# Side-chain choices in a minibinder for a Sphingomonas IclR-type protein

The surface covered by the binder was a mostly helical face of an HTH iclR-type domain-containing protein from Sphingomonas, where hydrophobic side chains lay among charged ones. The target sequence may represent a single domain of that protein.

Target: MLPKELFAEPGWDLLLELFVADSNGHRLTARDVSDRANIPPTVLSRWLIHLTEIGFIVGDGDGNLDDLLTLSGKALDSIESVMSKANDLREAVS

Starting minibinder, 92 residues: MNEAQILKEFMKENREAFLKGLEAFKETKSLEEFVNTVAKNIENKSDPSEEFIEAIGELLENLLEAAKENTDDEEAIEFVVEFLESMLAAAA

The two are predicted to dock like this:
């Protein structure tokens, strides 16, 4: 059994990479995410399949690394809420 | 991105609270219990920290609901457990 801490943690990192890109007006392929976050393609593919099946990511229904990925509206809203509250926490502490 | 770093540092500083919350979720299958447990166990609880924990819980609830529409409840729970574990590992 390998400790999970030794692998890239792709679920959150994947969503975060897509969120940051969308905020800058960019879309990434799975290949782009793998390169930018240094996530092995096989590990990333498992998360993409699950997130696509549940509708959190749109645009990768067949595992093609070169398809553009898009966060769903619900995913965007959820992540934006977390980031907004993180910023509020930072302001309260400073 | 400073907000992502704030999330990582908050989870790192309160790692035990989040681990207890994860245990509570595994036992009860309730993200309300995850939120309540985390909030009870953090130090220096504040309105912003409670709202932050609630936003994290809502993200996980949205994942859980979406997963339940596409697989059985047991697999959906496991997916959310794995996702929460990925957030904790990213904070380590």
């Amino acid at each position: 059994m390998l400790p999970k801490e030794l692998f890239a943690e792709p679920g959150w990192d994947l969503l975060l990479e897509l969120f940051v890109a969308d905020s800058n007006g960019h879309r990434l392929t799975a290949r782009d995410v793998s390169d930018r976050a240094n996530i092995p393609p096989t590990v990333l593919s498992r998360w993409l399949i699950h997130l696509t099946e549940i509708g959190f990511i749109v645009g990768d229904g067949d595992g093609n690394l070169d398809d553009l990925l898009t966060l769903s509206g619900k995913a965007l809203d959820s992540i934006e809420s977390v980031m907004s509250k993180a910023n509020d926490l930072r302001e309260a502490v400073s | 991105m400073n907000e992502a770093q704030i999330l990582k540092e908050f989870m790192k500083e309160n790692r035990e609270a989040f681990l207890k919350g994860l245990e509570a979720f595994k036992e009860t299958k309730s993200l309300e219990e995850f939120v309540n447990t985390v909030a009870k166990n953090i130090e220096n609880k504040s309105d912003p920290s409670e709202e932050f924990i609630e936003a994290i819980g809502e993200l996980l609830e949205n994942l859980l609901e979406a997963a339940k529409e596409n697989t059985d409840d047991e697999e959906a729970i496991e997916f959310v457990v794995e996702f929460l574990e990925s957030m904790l590992a990213a904070a380590a």

Binder helices 1 and 3 lay along the target's V82 to R90 stretch, helix 3 continued past target F56 and I54, and helix 4 covered target W12 and W47. All structures and binding effects described here were computed, and none is an experimental result.

Each mutant was made from, and compared with, the best design so far, called the template. Mutations always refer to the binder and were carried forward only where stated.

## 1. S49R, A89G and A90V

Binder S49 grazed target L89, binder A89 rested on target E9, and binder A90 lay at the fringe of target E9, W12 and D13. Predicted binding was essentially unchanged, and the template stayed. The arginine packed on target L89, while the glycine only brushed target A8 and the valine found no lasting partner. These positions may have been peripheral, or their effects may have cancelled.

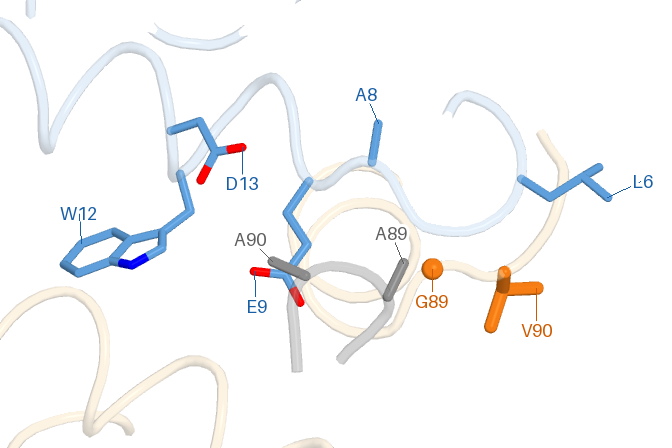
A89G and A90V near target A8, E9, W12 and D13, with old side chains in gray, new ones in orange and target residues in blue. Only one of the repeated predictions is pictured each time, with dashes for its possible hydrogen bonds; the discussion ignores those that don't recur across predictions.

## 2. N2Q, F79N and F83W

Binder N2 touched target R90. On helix 4, F79 covered target W47, H50, L51 and I54, and F83 met target G11, W12, L15 and W47. The modelled interface deteriorated. The glutamine added a hydrogen bond to target R90, but the asparagine made no stable contact and the tryptophan missed target W12. Poorer hydrophobic packing by helix 4 was a plausible cause.

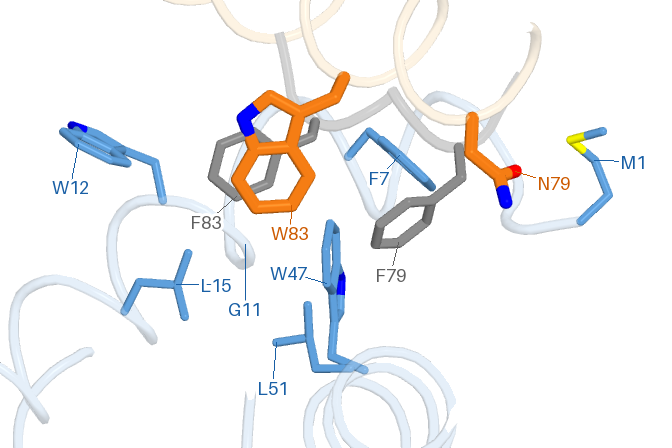
F83W and F79N beside target G11, W12, L15, W47 and L51.

## 3. F83A

This single mutation cut back the binder ring that lay against target G11, W12, L15 and W47. It was predicted to be damaging. Alanine only just reached target W47, and a new contact between binder L59 and target W12 did not compensate. The site appeared to need a side chain long enough to fill it.

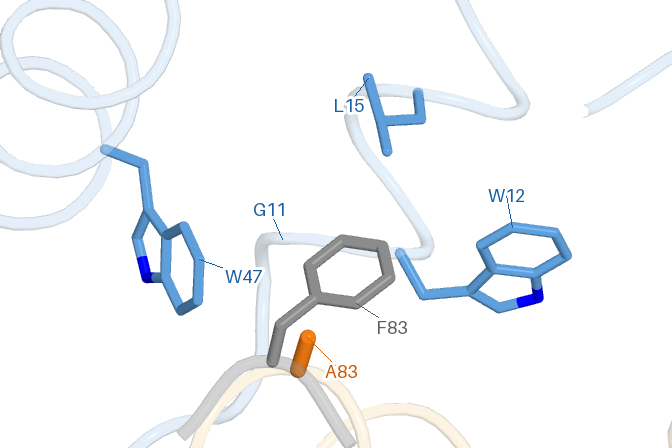
F83A with target G11, W12, L15 and W47.

## 4. A55R, L59I and L63F

All three sat on helix 3: A55 against target V82 and K85, L59 against target F56, S78 and V82, and L63 against target F56. Predicted binding was greatly reduced, and the model could not place the binder with confidence. Arginine may have crowded the space at position 55 and brought positive charge near target K85, although its effect was not isolated.

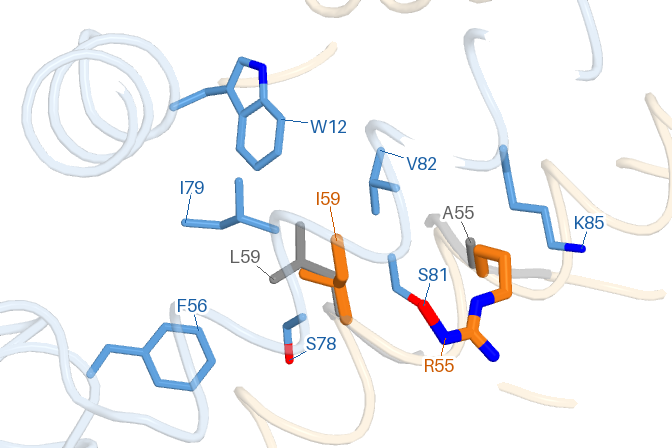
L59I and A55R near target F56, S78, I79, V82 and K85.

## 5. M1N, L63E and A89K

Binder M1 had no consistent partner, while L63 leaned on target F56 and A89 on target E9. The mutant was far inferior by the score. The glutamate lay against target I54 and F56, and the asparagine and lysine merely brushed target V20 and A8, respectively. Pressing a carboxylate onto nonpolar side chains costs it hydration, which was the likeliest liability.

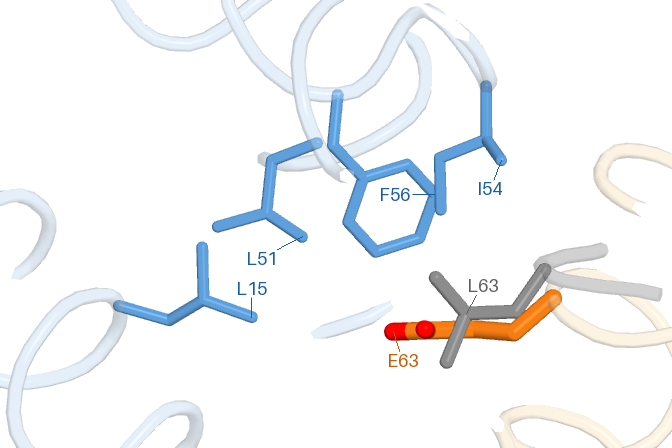
L63E among target L15, L51, I54 and F56.

## 6. E3W, L7K and A66W

On helix 1, E3 contacted target M83 and N87, and L7 contacted target W12. On helix 3, A66 faced target I54. The modelled interface deteriorated severely, leaving no reliable binding geometry. Either the bulk of the tryptophans or a lysine replacing a packed leucine could have been responsible.

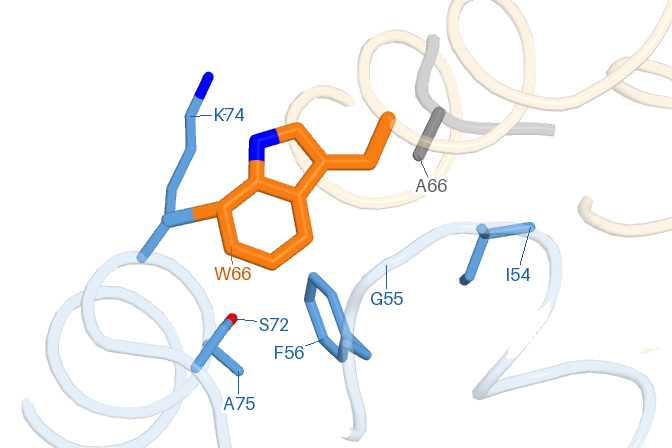
A66W near target I54, G55, F56 and K74.

## 7. F10M

The ring of binder F10, on helix 1, packed against target L89. With methionine in its place, predicted binding was reduced. The new side chain reached both A86 and L89 of the target, but binder P48 lost its hold on target L89 and A92. The rigid ring may have helped seat the neighboring start of helix 3.

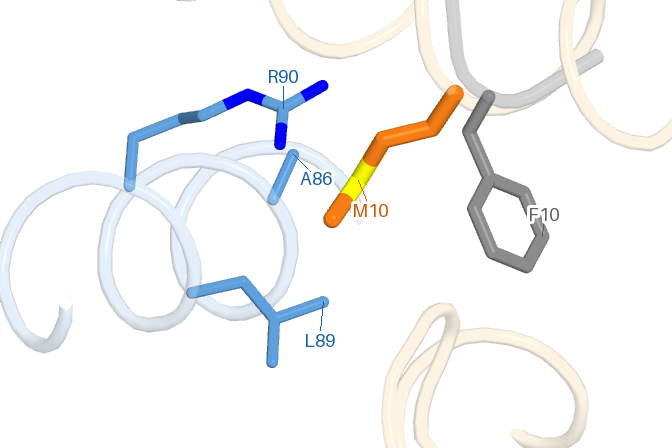
F10M beside target A86, L89 and R90.

## 8. E3V, L63K and A90D

Binder E3 lay on target M83 and N87, L63 lay on target F56, and A90 skirted target E9, W12 and D13. The combination was predicted to be highly damaging, and the binder's placement became uncertain. A charge again replaced the leucine facing target F56, and the aspartate may have been repelled by target E9 and D13. Neither explanation was tested alone.

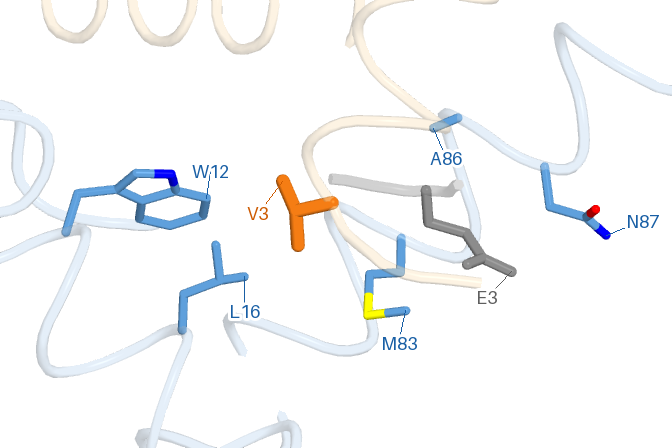
E3V with target W12, L16, M83, A86 and N87.

## 9. A4I, A55M and S86V

These mutations enlarged small binder residues: A4 touched target L16, A55 touched target V82 and K85, and S86 touched target E9. Predicted binding fell sharply, with no dependable model of the complex. All the replacements were hydrophobic, so lack of room or loss of the serine hydroxyl seemed a likely cause.

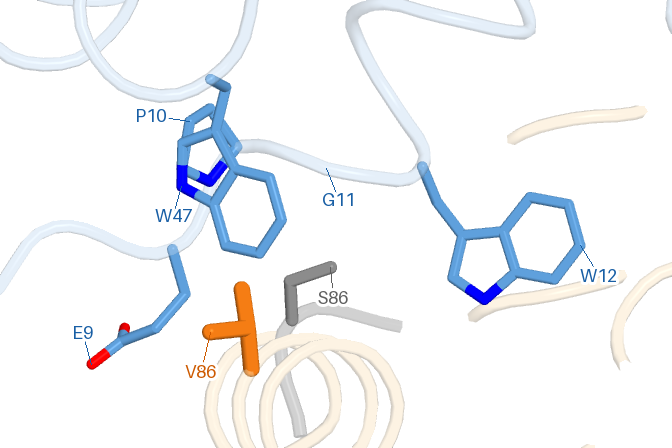
S86V near target E9, P10, G11, W12 and W47.

## 10. I6R, F52K and A67G

Binder I6 packed on target A86 and R90, F52 spanned target V82, K85, A86 and L89, and A67 grazed target I54. This mutant scored as far inferior and had no well-defined binding position. Positive charges replaced hydrophobic groups near target K85 and R90, probably trading packing for repulsion. Glycine may also have loosened helix 3.

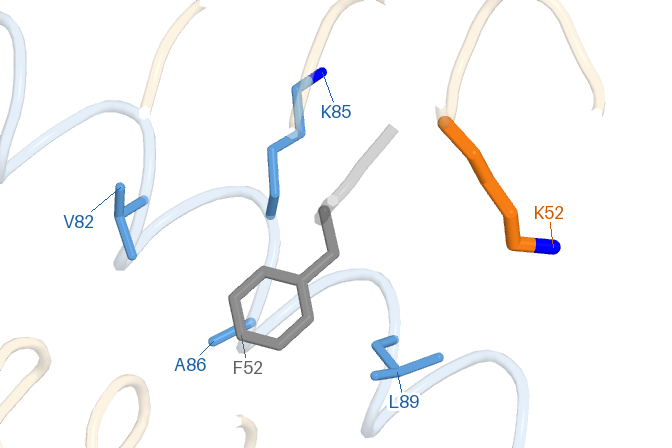
F52K overlaid on the template's pose, with target V82, K85, A86 and L89.

## 11. A55R, S86K and M87N

Binder A55 sat against target V82 and K85, while on helix 4, S86 met target E9 and M87 met target W12. The modelled interface deteriorated greatly, and no trustworthy arrangement emerged. Positions 55 and 86 had again been enlarged, consistent with tight spaces there, but removing methionine from the target's tryptophan could also have mattered.

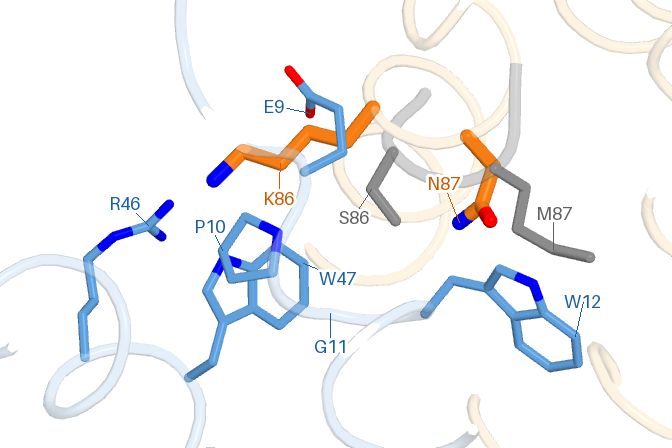
S86K and M87N overlaid on the template's pose, near target E9, G11, W12 and W47.

## 12. R15M, N70S and F79E

Binder R15 made no regular target contact. N70 touched target I54 and hydrogen-bonded to the backbone of target E53, and F79 covered target W47, H50, L51 and I54. Predicted binding was much reduced, and the model did not settle on a complex. Glutamate on a largely nonpolar patch, near the acidic target E53, was the leading suspect.

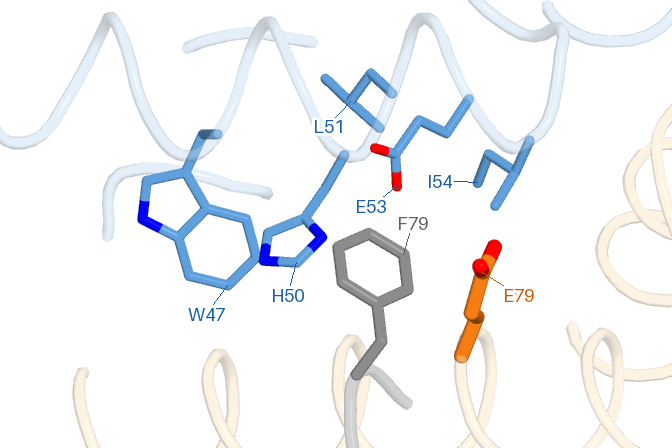
F79E with target W47, H50, L51, E53 and I54.

## 13. I6L, R15K and N70Y

Binder I6 contacted target A86 and R90, R15 had no steady partner, and N70 engaged target I54 and the E53 backbone. The mutant was inferior to the template by the score. Leucine kept the isoleucine's partners and lysine remained uninvolved, while tyrosine packed and hydrogen-bonded with target E53 but left I54. Binder A4 also lost target L16, and binder F79 lost target L51. These scattered changes did not identify a single cause.

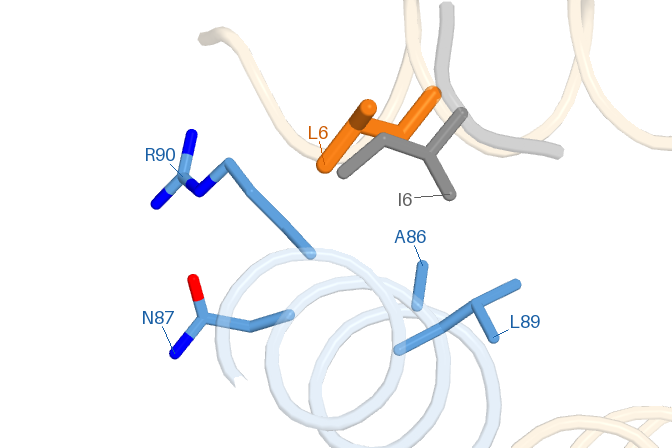
I6L beside target A86, N87, L89 and R90.

## 14. M1F, F52H and A89K

Binder M1 lacked a stable partner, F52 lay across target V82, K85, A86 and L89, and A89 touched target E9. Together the mutations were predicted to be very damaging, and the binding mode was unresolved. Histidine kept a ring at position 52 but made it polar, hinting that hydrophobic character mattered there. A89K, shared with mutant 5, could not be excluded.

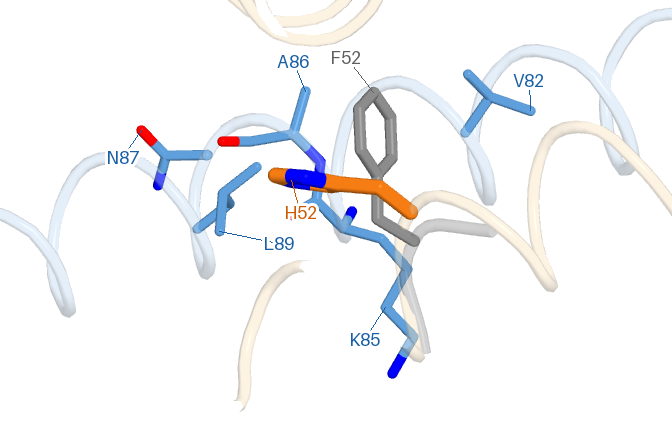
F52H overlaid on the template's pose, with target V82, K85, A86 and L89.

## 15. L63I, F79I and M87V

Binder L63 packed on target F56, F79 on target W47, H50, L51 and I54, and M87 on target W12. The modelled interface deteriorated. Positions 63 and 87 kept their partners, but the isoleucine at 79 hardly reached target W47, and binder S86 and A89 lost target E9. All the replacements branch at the beta carbon, which may have suited these helical sites poorly.

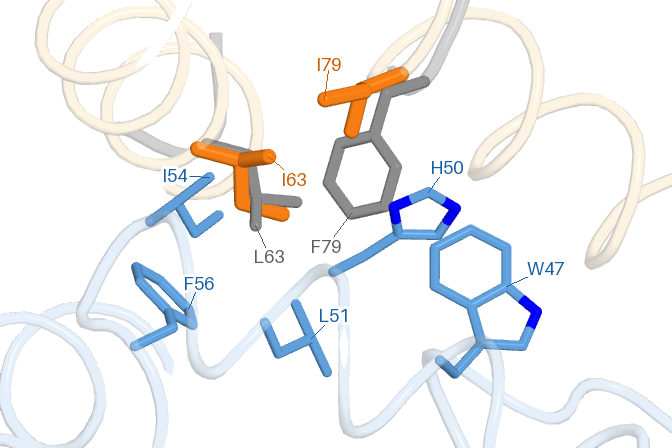
F79I and L63I near target W47, H50, L51, I54 and F56.

## 16. F52L

Binder F52, on helix 3, spanned target V82, K85, A86 and L89. The mutation was predicted to be advantageous, and this mutant became the template. Leucine gave up target L89 but held the others, and binder L7 gained target V82. A smaller side chain that remained nonpolar, unlike lysine or histidine, may have let the helices sit together more comfortably.

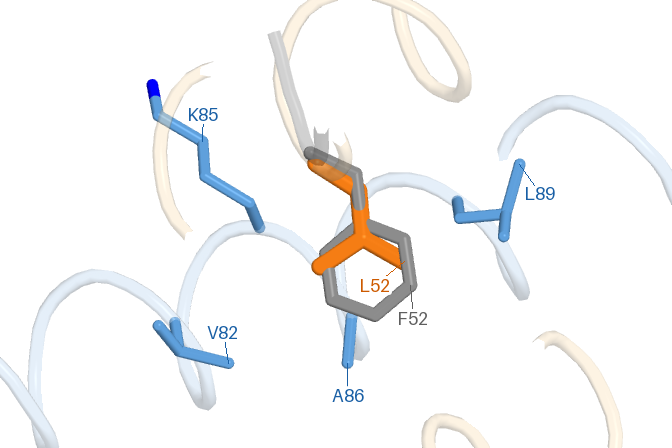
F52L against target V82, K85, A86 and L89.

## 17. N44K, F79L and F83M

Binder N44, in a loop, had no lasting target contact. F79 covered target W47, H50, L51 and I54, and F83 met target G11, W12, L15 and W47. Predicted binding improved, and all three mutations were carried forward.

Methionine retained every partner of F83, which neither alanine nor tryptophan had done. Leucine packed only on target W47, and lysine grazed target V93. Binder L59 gained target W12, A67 settled on target I54, and N70 hydrogen-bonded to the I54 backbone. Slimmer hydrophobic side chains may have allowed a closer fit, but no mutation could be credited individually.

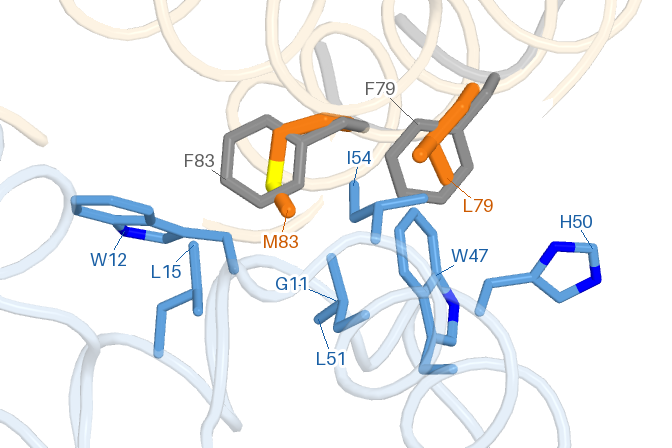
F83M and F79L with target G11, W12, L15, W47, L51 and I54.

## 18. S46L, S49A and I56V

Binder S46, in the loop before helix 3, and S49, within that helix, both skimmed target L89. Binder I56 packed on target V82. The mutant was superior by the score and became the template. Leucine lightly touched target L89 and V93, the other positions kept their partners, and the salt bridge from binder E82 to target R46 disappeared. The contacts did not explain the gain, though alanine's preference for helices may have helped.

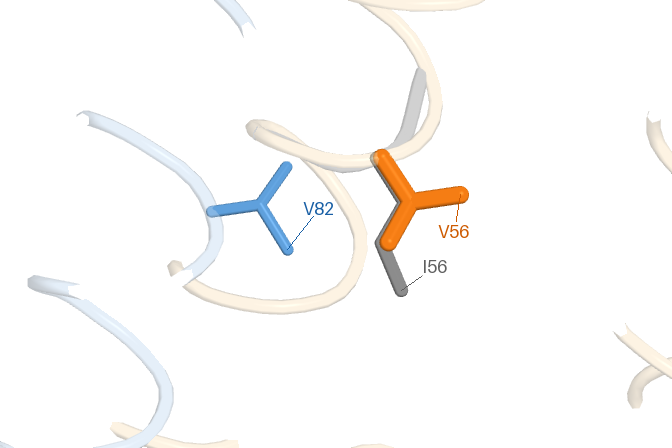
I56V beside target V82.

## 19. L59V

By this stage binder L59 touched target W12, F56, S78, I79 and V82. Shortening it was predicted to be tolerated, with no clear gain, so the template kept leucine. Valine retained only target S78 and I79. Binder A55 gained target S81, binder E58 gained target S78, and binder N62 hydrogen-bonded to the backbone of target K74, perhaps offsetting the lost packing.

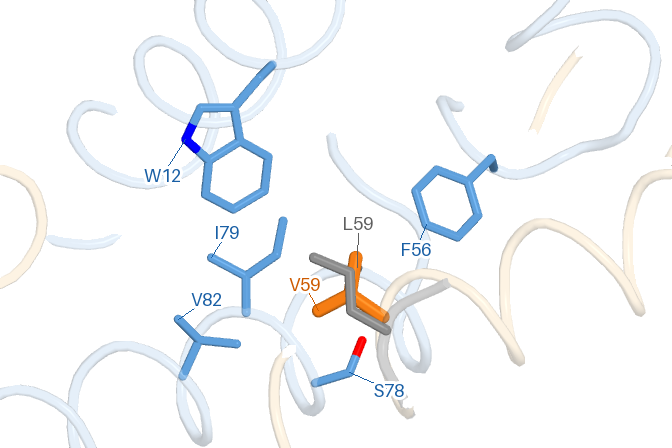
L59V with target W12, F56, S78, I79 and V82.

## The resulting design and the target's preferences

The best design was mutant 18, carrying N44K, S46L, S49A, F52L, I56V, F79L and F83M. It was far superior to the start by the score, and its interface was modelled with confidence.

Final sequence: MNEAQILKEFMKENREAFLKGLEAFKETKSLEEFVNTVAKNIEKKLDPAEELIEAVGELLENLLEAAKENTDDEEAIELVVEMLESMLAAAA

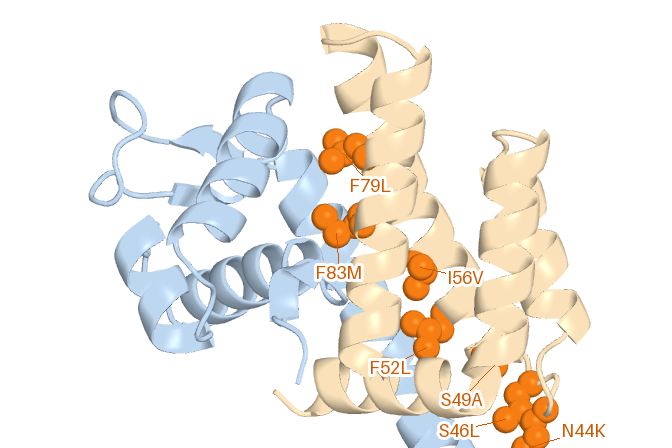
The final complex, with the target in pale blue, the binder in pale orange and the side chains that differ from the start as orange spheres.

The predictions favored well-fitted hydrophobic side chains over maximal bulk. Single mutations gave the firmest evidence: leucine over phenylalanine at binder position 52, against target V82, K85 and A86; phenylalanine over methionine at 10, against target L89; and more than alanine at 83, between target W12 and W47. Position 59 accepted leucine or valine.

Combined mutations gave less certain support for methionine at binder position 83 and leucine at 79, both on target W47. They also favored keeping binder L63 on target F56, L7 and M87 on target W12, and small residues at 55, 66 and 86. In the final model, binder S86 hydrogen-bonded to the backbone of target E9, G11 and W12, binder N62 hydrogen-bonded to target S78, and binder E51 formed a salt bridge with target K85.

The changes to avoid, on these predictions, were charged or polar side chains at binder positions 52, 63 and 79, and long ones at 55. Every mutant containing such a change was predicted to bind less well, although each carried other mutations too.